# A minibinder for the strand edges and helical face of a phosphotransferase

Exposed strand edges offer backbone hydrogen bonds, while the nonpolar surfaces beside them call for side chains of matching shape. A binder at this site on a bilaterian phosphotransferase had to satisfy both at once. All structures and binding effects described here came from computation, and none was measured.

Target sequence: MKSKIFAIPQHIMLGSGEQLFDHIAECLAIFVKEEQVHDQKLPLGFTFSFPLFQKGLTVGILERWTKGFNCSNVVGNDVVQMLNEAIDRRGDVQIEVCAILNDTTGTLMSCAWKNHNTRIGLIVGRFSFI

Starting binder, 85 residues: SSIDEKYIKEFLEIIKKSKPIIFLSIASLTKEEVKEIEKAKKAAEDGDSVVVIYDSKNGPLPIVLSDISKKLKIEIYELVLYFSN

In silico complex, binder last:
Amino acid sequence: MKSKIFAIPQHIMLGSGEQLFDHIAECLAIFVKEEQVHDQKLPLGFTFSFPLFQKGLTVGILERWTKGFNCSNVVGNDVVQMLNEAIDRRGDVQIEVCAILNDTTGTLMSCAWKNHNTRIGLIVGRFSFI
Amino acid sequence: SSIDEKYIKEFLEIIKKSKPIIFLSIASLTKEEVKEIEKAKKAAEDGDSVVVIYDSKNGPLPIVLSDISKKLKIEIYELVLYFSN
Repeated sequence: MKSKIFAIPQHIMLGSGEQLFDHIAECLAIFVKEEQVHDQKLPLGFTFSFPLFQKGLTVGILERWTKGFNCSNVVGNDVVQMLNEAIDRRGDVQIEVCAILNDTTGTLMSCAWKNHNTRIGLIVGRFSFI
Repeated sequence: SSIDEKYIKEFLEIIKKSKPIIFLSIASLTKEEVKEIEKAKKAAEDGDSVVVIYDSKNGPLPIVLSDISKKLKIEIYELVLYFSN
């Protein structure tokens, strides 16, 4: 498994929805180019732990912002569509969202995978929004 | 909810068929926590098993992805975007 971590600056959290998803798409593009896998179509699982109206794996309508986000033009829209559109605006990578998942994803995937082979070296994280 | 469990099971079936797949998460982390995660992931590459939990309330997603990648020999690319309050 390969992994990379990027920042979301506060001005992106408080800007436009288009700017947020353009930032996410840029981070995706940098990562797949560095890993030299950008020449193929890549499915994307998207964990989006905000209040959503979910209509299956590929449709998630944002109900409201939490966690200090307040991007314009996102509430009431399908965030999967917005991310796919931001990726398409770039034209340099072929990434498509195949699933949007919530903050229970880790627990439910652990139960569905039935893997208890765990060693704890570091616990990192913060509360989910309330 | 049974709906969330259905979606998770459908997604696991997609992962099993994928070569490769990207997994994207948005996490509330400090810069210091990011450095600790990176050290732990490097230790895991060196043959150590390490748990990294971005949201401790919802369980060990990075461990599940790492175990799937190893057992199924599927390339998983994990991208984390972090923000600090």

In the starting model, binder strand 1 paired with target Pro43–Thr47, and strand 2 with target Lys2–Ile8. Binder helices 1 and 3 lay against the target helix bearing Met109. Each variant was compared with the baseline, the best design up to that point. Mutations always refer to the binder, and target residues are labelled as such.

## The target's N-terminal strand and its surroundings

Variant 1 combined E10A, S66A, E78K and F83L. Glu10 had grazed target Leu57, Ser66 had touched target Met1, Glu78 had hydrogen-bonded to target Lys2, Ser3 and Lys4, and Phe83 had packed against target Met13, Lys67 and Phe69. Our model estimated that these mutations greatly diminished binding. No reliable pose emerged. Placing lysine near the target's N-terminal lysines, or replacing the aromatic ring at 83 with a smaller side chain, may have contributed.

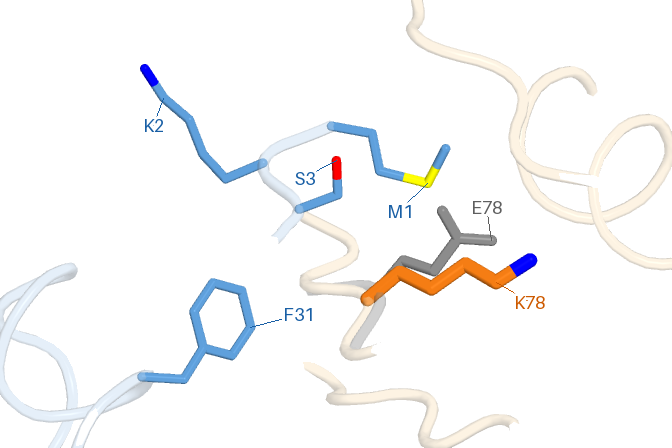
E78K beside target Met1, Lys2, Ser3 and Phe31, with the old side chain gray, the new one orange and target residues blue. In every panel, a dashed line is a polar contact in that particular model; the description keeps to bonds found in a majority of the models.

Variant 2 carried E10H and S25G, whose original residues had only brushed target Leu57 and Thr47, respectively. The pair was predicted to disfavor complex formation strongly. His10 packed on target Leu57, and Gly25 still brushed target Thr47. These contacts did not explain the loss, although glycine may have loosened strand 1.

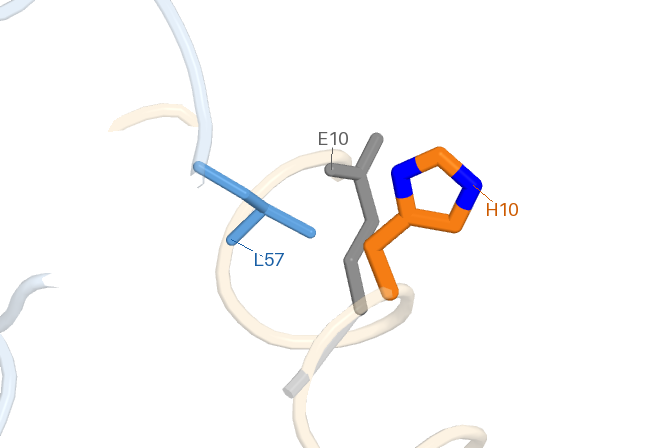
E10H beside target Leu57.

Variant 3 introduced V50Q, S69L and L81W. Val50 had lain loosely near target Arg119, Gly121 and Leu122, Ser69 had grazed target Met1, and Leu81 had packed among target Ile8, Ile24 and Cys27. In predicted binding, the baseline held a large advantage. The variant could not be placed confidently, perhaps because tryptophan was too bulky for the space leucine had filled.

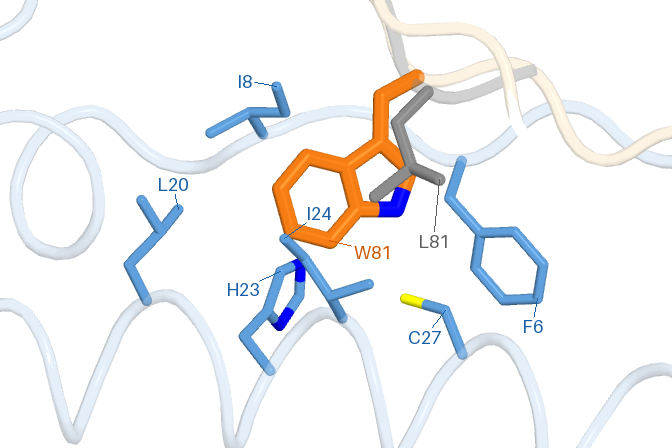
L81W among target Phe6, Ile8, Leu20, His23, Ile24 and Cys27.

Variant 4 paired I37T with E78I. Ile37 had packed on target Ile5 and Val124, while Glu78 had rested on target Met1 and hydrogen-bonded to target Ser3. This variant was predicted to bind better, and it became the baseline. Thr37 retained only target Ile5. Ile78 gave up the hydrogen bonding to target Ser3 but kept its packing and its backbone pairing with target Lys2 and Lys4. Isoleucine's preference for strands may have helped, although neither mutation was tested alone.

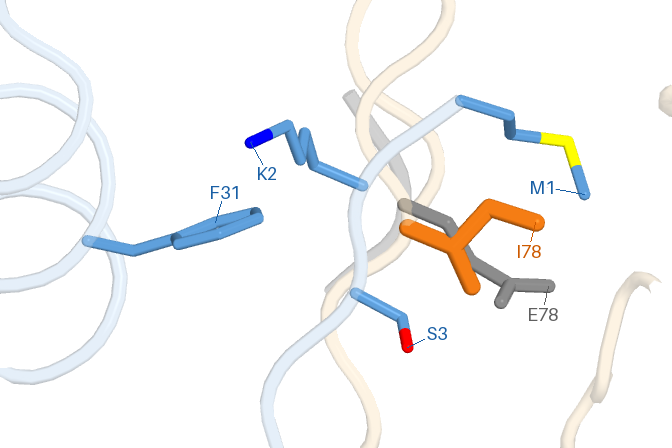
E78I beside target Met1, Lys2, Ser3 and Phe31.

## The helical face and the paired strands

Variant 5 comprised I8A, N58Q and L65H. Ile8 had packed on target Thr105, Leu108 and Met109, Asn58 had hydrogen-bonded to target Ser49, and Leu65 had skimmed target Met1 and Met109. The predicted strength of binding shrank. Ala8 lost target Thr105, His65 made no stable contact, and Gln58 bonded to the backbone of target Ser49. Reduced nonpolar coverage of the target helix was a plausible cause.

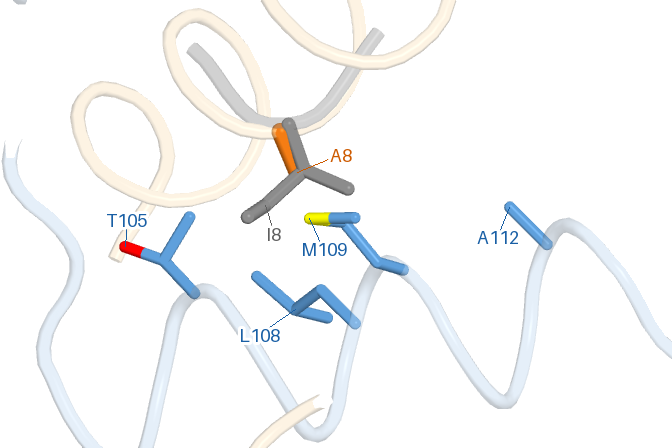
I8A facing target Thr105, Leu108, Met109 and Ala112.

Variant 6 contained I21M, Y54F and V80P. Ile21 had touched target Pro43, Tyr54 had touched target Ile123, and the Val80 backbone had paired with target Lys4 and Phe6. The model estimated a steep fall in binding and found no dependable pose. Proline lacks an amide hydrogen, so it probably interrupted the strand pairing.

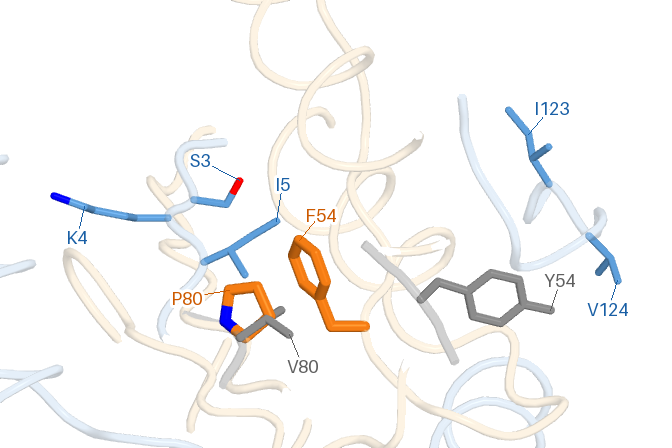
V80P and Y54F with target Ser3, Lys4, Ile5, Ile123 and Val124.

Variant 7 combined I53L, Y54W, I78A and L81I. Ile53 had packed on target Ile5, Tyr54 on target Ile123, Ile78 on target Met1 and Ser3, and Leu81 on target Ile8, Ile24 and Cys27. Together the mutations were expected to disfavor complex formation by a wide margin. The pose was again uncertain. A smaller side chain at 78 and altered branching at 81 may have weakened the packing along strand 2.

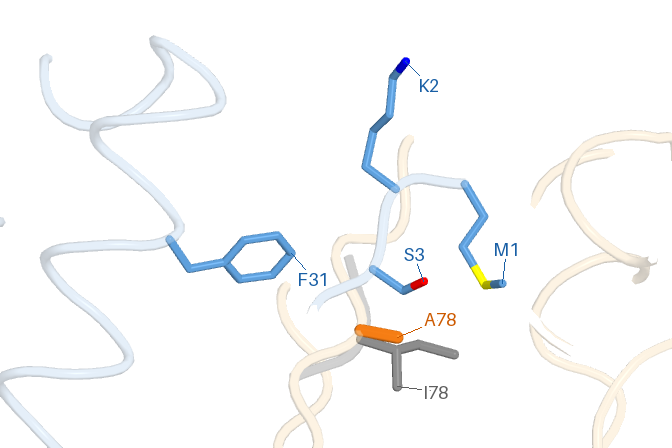
I78A beside target Met1, Lys2, Ser3 and Phe31.

Variant 8 carried P20K, I26V, K41L and F83Y. Pro20 had touched target Gln40 and Leu42, Ile26 had touched target Ile8 and Phe48, Lys41 had bonded to the backbone of target Ser3, and Phe83 had met target Met13, Lys67 and Phe69. The predicted advantage went to the variant, which became the baseline. Lys20 hydrogen-bonded to target Gln40, Leu41 packed on target Ser3, and Tyr83 reached target Gln10 and Gly68. Val26 packed on target Ile24, Phe48 and Phe69, and its backbone paired with target Thr47 and Ser49. Nearby, Ser28 bonded to the backbone of target Lys67. The longer strand pairing may explain the gain, though no mutation was isolated.

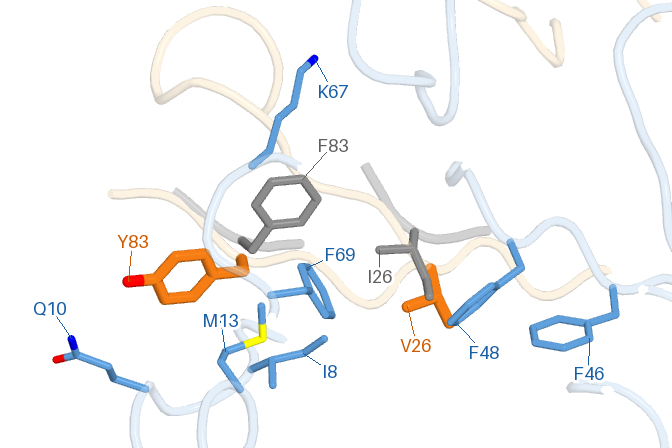
I26V and F83Y with target Ile8, Gln10, Met13, Phe46, Phe48, Lys67 and Phe69.

Variant 9 introduced E45H, S49H and L61M. Glu45 had packed on target Lys2 and hydrogen-bonded to target Ser3, Ser49 had grazed target Ile120, and Leu61 had touched target Thr107. The variant was predicted to bind about equally well, and the baseline was retained. His45 moved onto target Met1, while His49 and Met61 made no lasting contact. New packing by Ile14 and Ser18 on target Pro43 may have offset the losses.

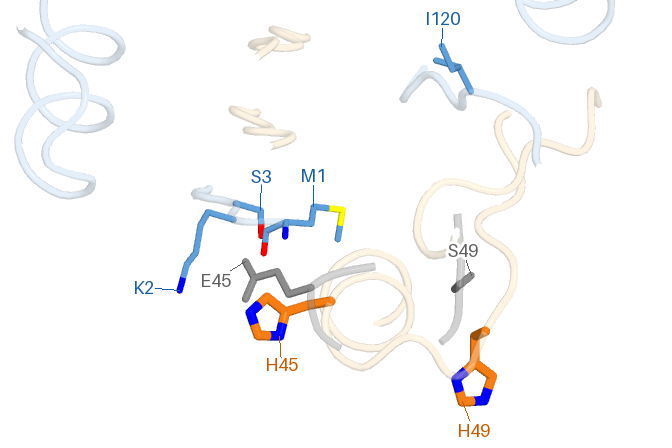
E45H and S49H with target Met1, Lys2, Ser3 and Ile120.

Variant 10 comprised I8W, F23H and S28W. Ile8 had packed on target Leu108 and Met109, Phe23 had lightly touched target Leu44 and Gly45, and Ser28 had bonded to the backbone of target Lys67. Predicted binding shrank sharply, and the pose shifted. Trp8 reached target Leu101, Thr105 and Gly106, His23 bonded to target Thr47, and Trp28 lost the hydrogen bond to target Lys67. The bulky rings may have displaced the binder, so that fresh contacts came at the expense of fit.

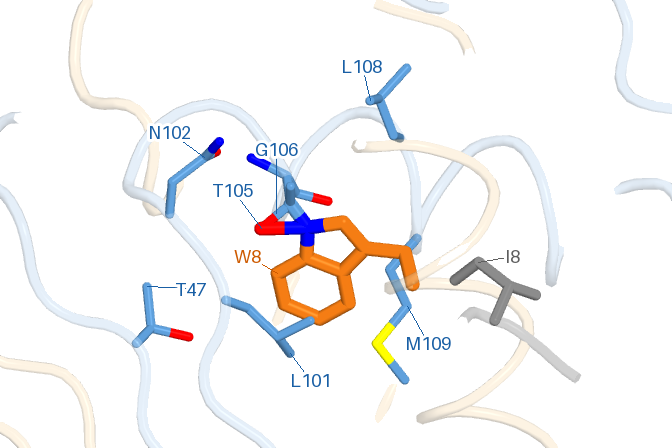
I8W with target Thr47, Leu101, Asn102, Thr105, Gly106, Leu108 and Met109.

Variant 11 paired S18I with F23H. Ser18 had skimmed target Pro43, and Phe23 had skimmed target Leu44 and Gly45. Our model estimated that the pair greatly diminished binding. Ile18 packed on target Pro43 and His23 again bonded to target Thr47, but the pose moved and Val26 lost target Phe69. Both variants containing F23H fared badly, suggesting that this hydrogen bond was a poor exchange for a nonpolar ring.

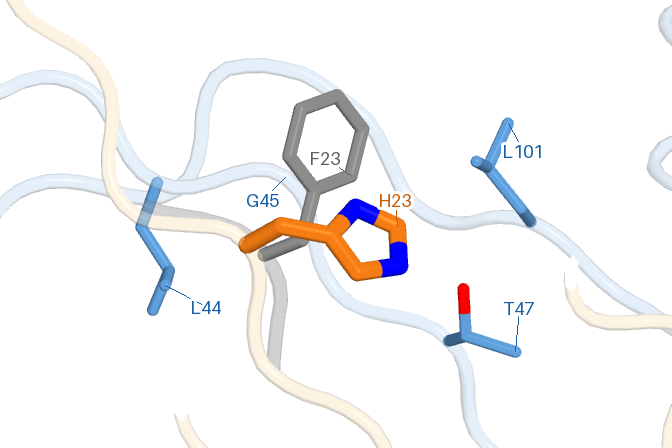
F23H with target Leu44, Gly45, Thr47 and Leu101.

## The binder's loops and flanking helices

Variant 12 contained E5K, E38I, D55N and I76L. Glu5 had made no stable contact, Glu38 had touched target Ile5, Asp55 had sat near the like-charged target Asp103, and Ile76 had packed on target Met1 and paired with target Lys2. In the model, the set strongly disfavored complex formation. Lys5 remained free, Ile38 and Leu76 kept their partners, and Asn55 grazed target Val124. The local contacts offered little explanation, but the shifted pose separated Val26 from target Phe69 and Ser28 from target Lys67.

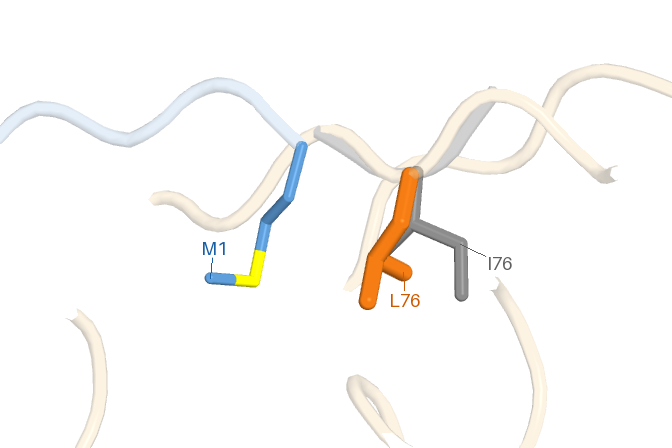
I76L beside target Met1.

Variant 13 combined E36M, Y54G, D55N and S56W. Glu36 and Ser56 had lacked steady partners, Tyr54 had packed on target Arg126, and Asp55 had adjoined target Asp103. The predicted comparison was a tie, so the baseline stood. In a shifted pose, Met36 stayed free and residues 54–56 only brushed target Phe127. This loop appeared permissive, and D55N alone seemed unlikely to explain the preceding loss.

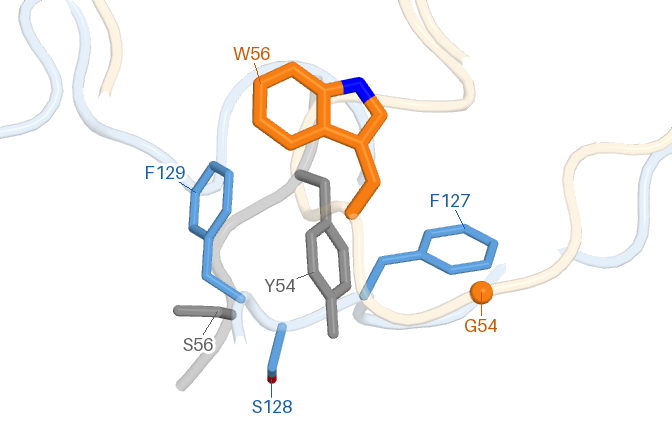
Y54G and S56W near target Phe127, Ser128 and Phe129, with the old binder superimposed on the new pose.

Variant 14 carried E45S, I63V, D67I and I78M. Glu45 had hydrogen-bonded to target Ser3, Ile63 and Asp67 had lacked stable contacts, and Ile78 had packed on target Met1 and Ser3. Computed binding was about equal, and the variant was not adopted. Ser45 grazed target Met1, Val63 remained free, and Ile67 touched target Ile120. Met78 preserved both the backbone pairing and the packing on target Met1, suggesting that another sizeable nonpolar residue could serve there.

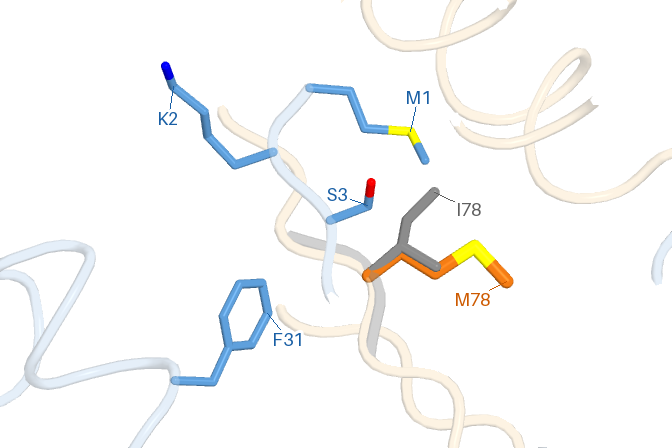
I78M beside target Met1, Lys2, Ser3 and Phe31.

Variant 15 introduced I53V and V64I. Ile53 had skimmed target Leu122 and Val124, and Val64 had had no steady partner. The predicted strength of binding persisted, and the baseline was kept. Val53 packed on target Val124, while Ile64 brushed target Trp113 and Gly121. These conservative exchanges at lightly engaged positions seemed to matter little.

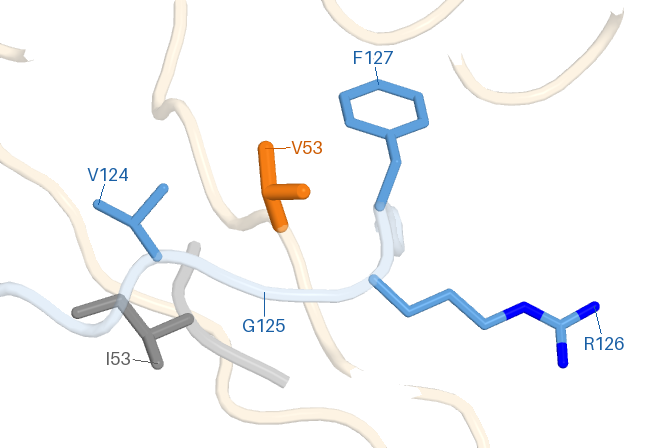
I53V near target Val124, Gly125, Arg126 and Phe127, with the old binder superimposed on the new pose.

Variant 16 comprised I8V, L12I and V52E. Ile8 had packed on target Leu108 and Met109, Leu12 had grazed target Met109, and Val52 had grazed target Ile123. The model estimated that these mutations boosted binding, and they were carried forward. The pose shifted, with Val8 adding target Thr105, Ile12 packing on target Met109, and Glu52 making no stable contact. Given the earlier alanine and tryptophan variants, a medium-sized branched residue at 8 may have seated helix 1 best.

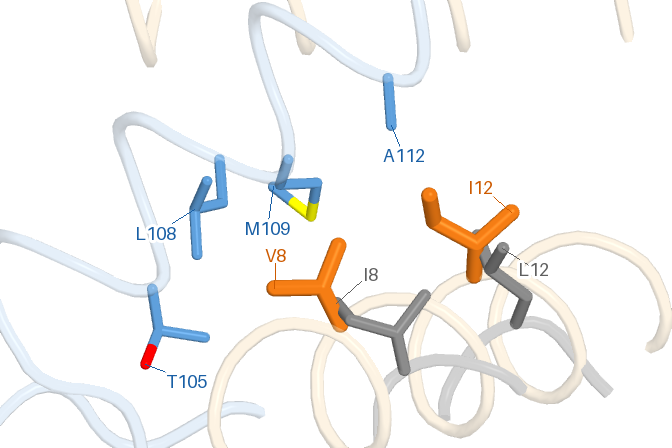
I8V and L12I facing target Thr105, Leu108, Met109 and Ala112.

## What the predictions favored at this site

Variant 16 was the best design overall. It had a confidently modelled interface and was predicted to bind far better than the starting design. It carried I8V, L12I, P20K, I26V, I37T, K41L, V52E, E78I and F83Y.

Final binder: SSIDEKYVKEFIEIIKKSKKIIFLSVASLTKEEVKETEKALKAAEDGDSVVEIYDSKNGPLPIVLSDISKKLKIEIYILVLYYSN

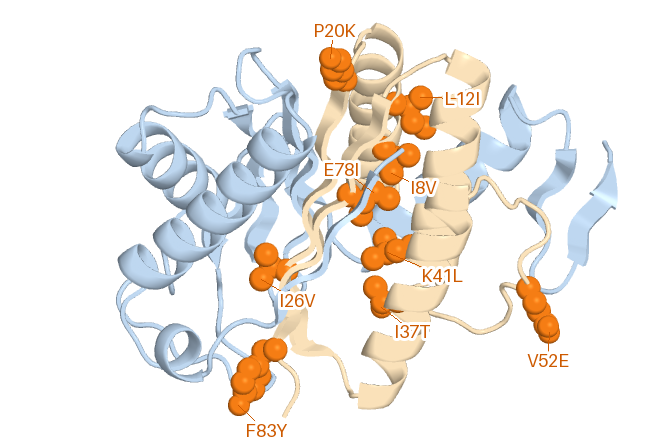
The final complex, with the target pale blue, the binder pale orange and side chains that differ from the start as orange spheres.

The predictions favored uninterrupted backbone pairing along both target strand edges. Binder Ile22, Leu24 and Val26 paired along target Pro43–Ser49, and Ile76, Ile78, Val80 and Tyr82 along target Lys2–Ile8. These strands also supplied nonpolar packing, with isoleucine or methionine at 78, leucines at 79 and 81 against target Cys27 and its neighbors, and an aromatic ring at 83 against target Met13 and Phe69.

On the helical face, the models favored medium-sized aliphatic residues at binder positions 8 and 12 over target Met109, alongside Phe11 against target Leu101. Helix 3 covered target Trp113, and Lys20 added a hydrogen bond to target Gln40. Binder position 45 and the loop at 53–56 appeared more tolerant.

Because mutations always came in groups, the cautions remained inferences. The predictions argued against proline at 80, glycine at 25, histidine at 23, lysine or alanine at 78, and alanine or tryptophan at 8. They also favored leaving Leu81 in place.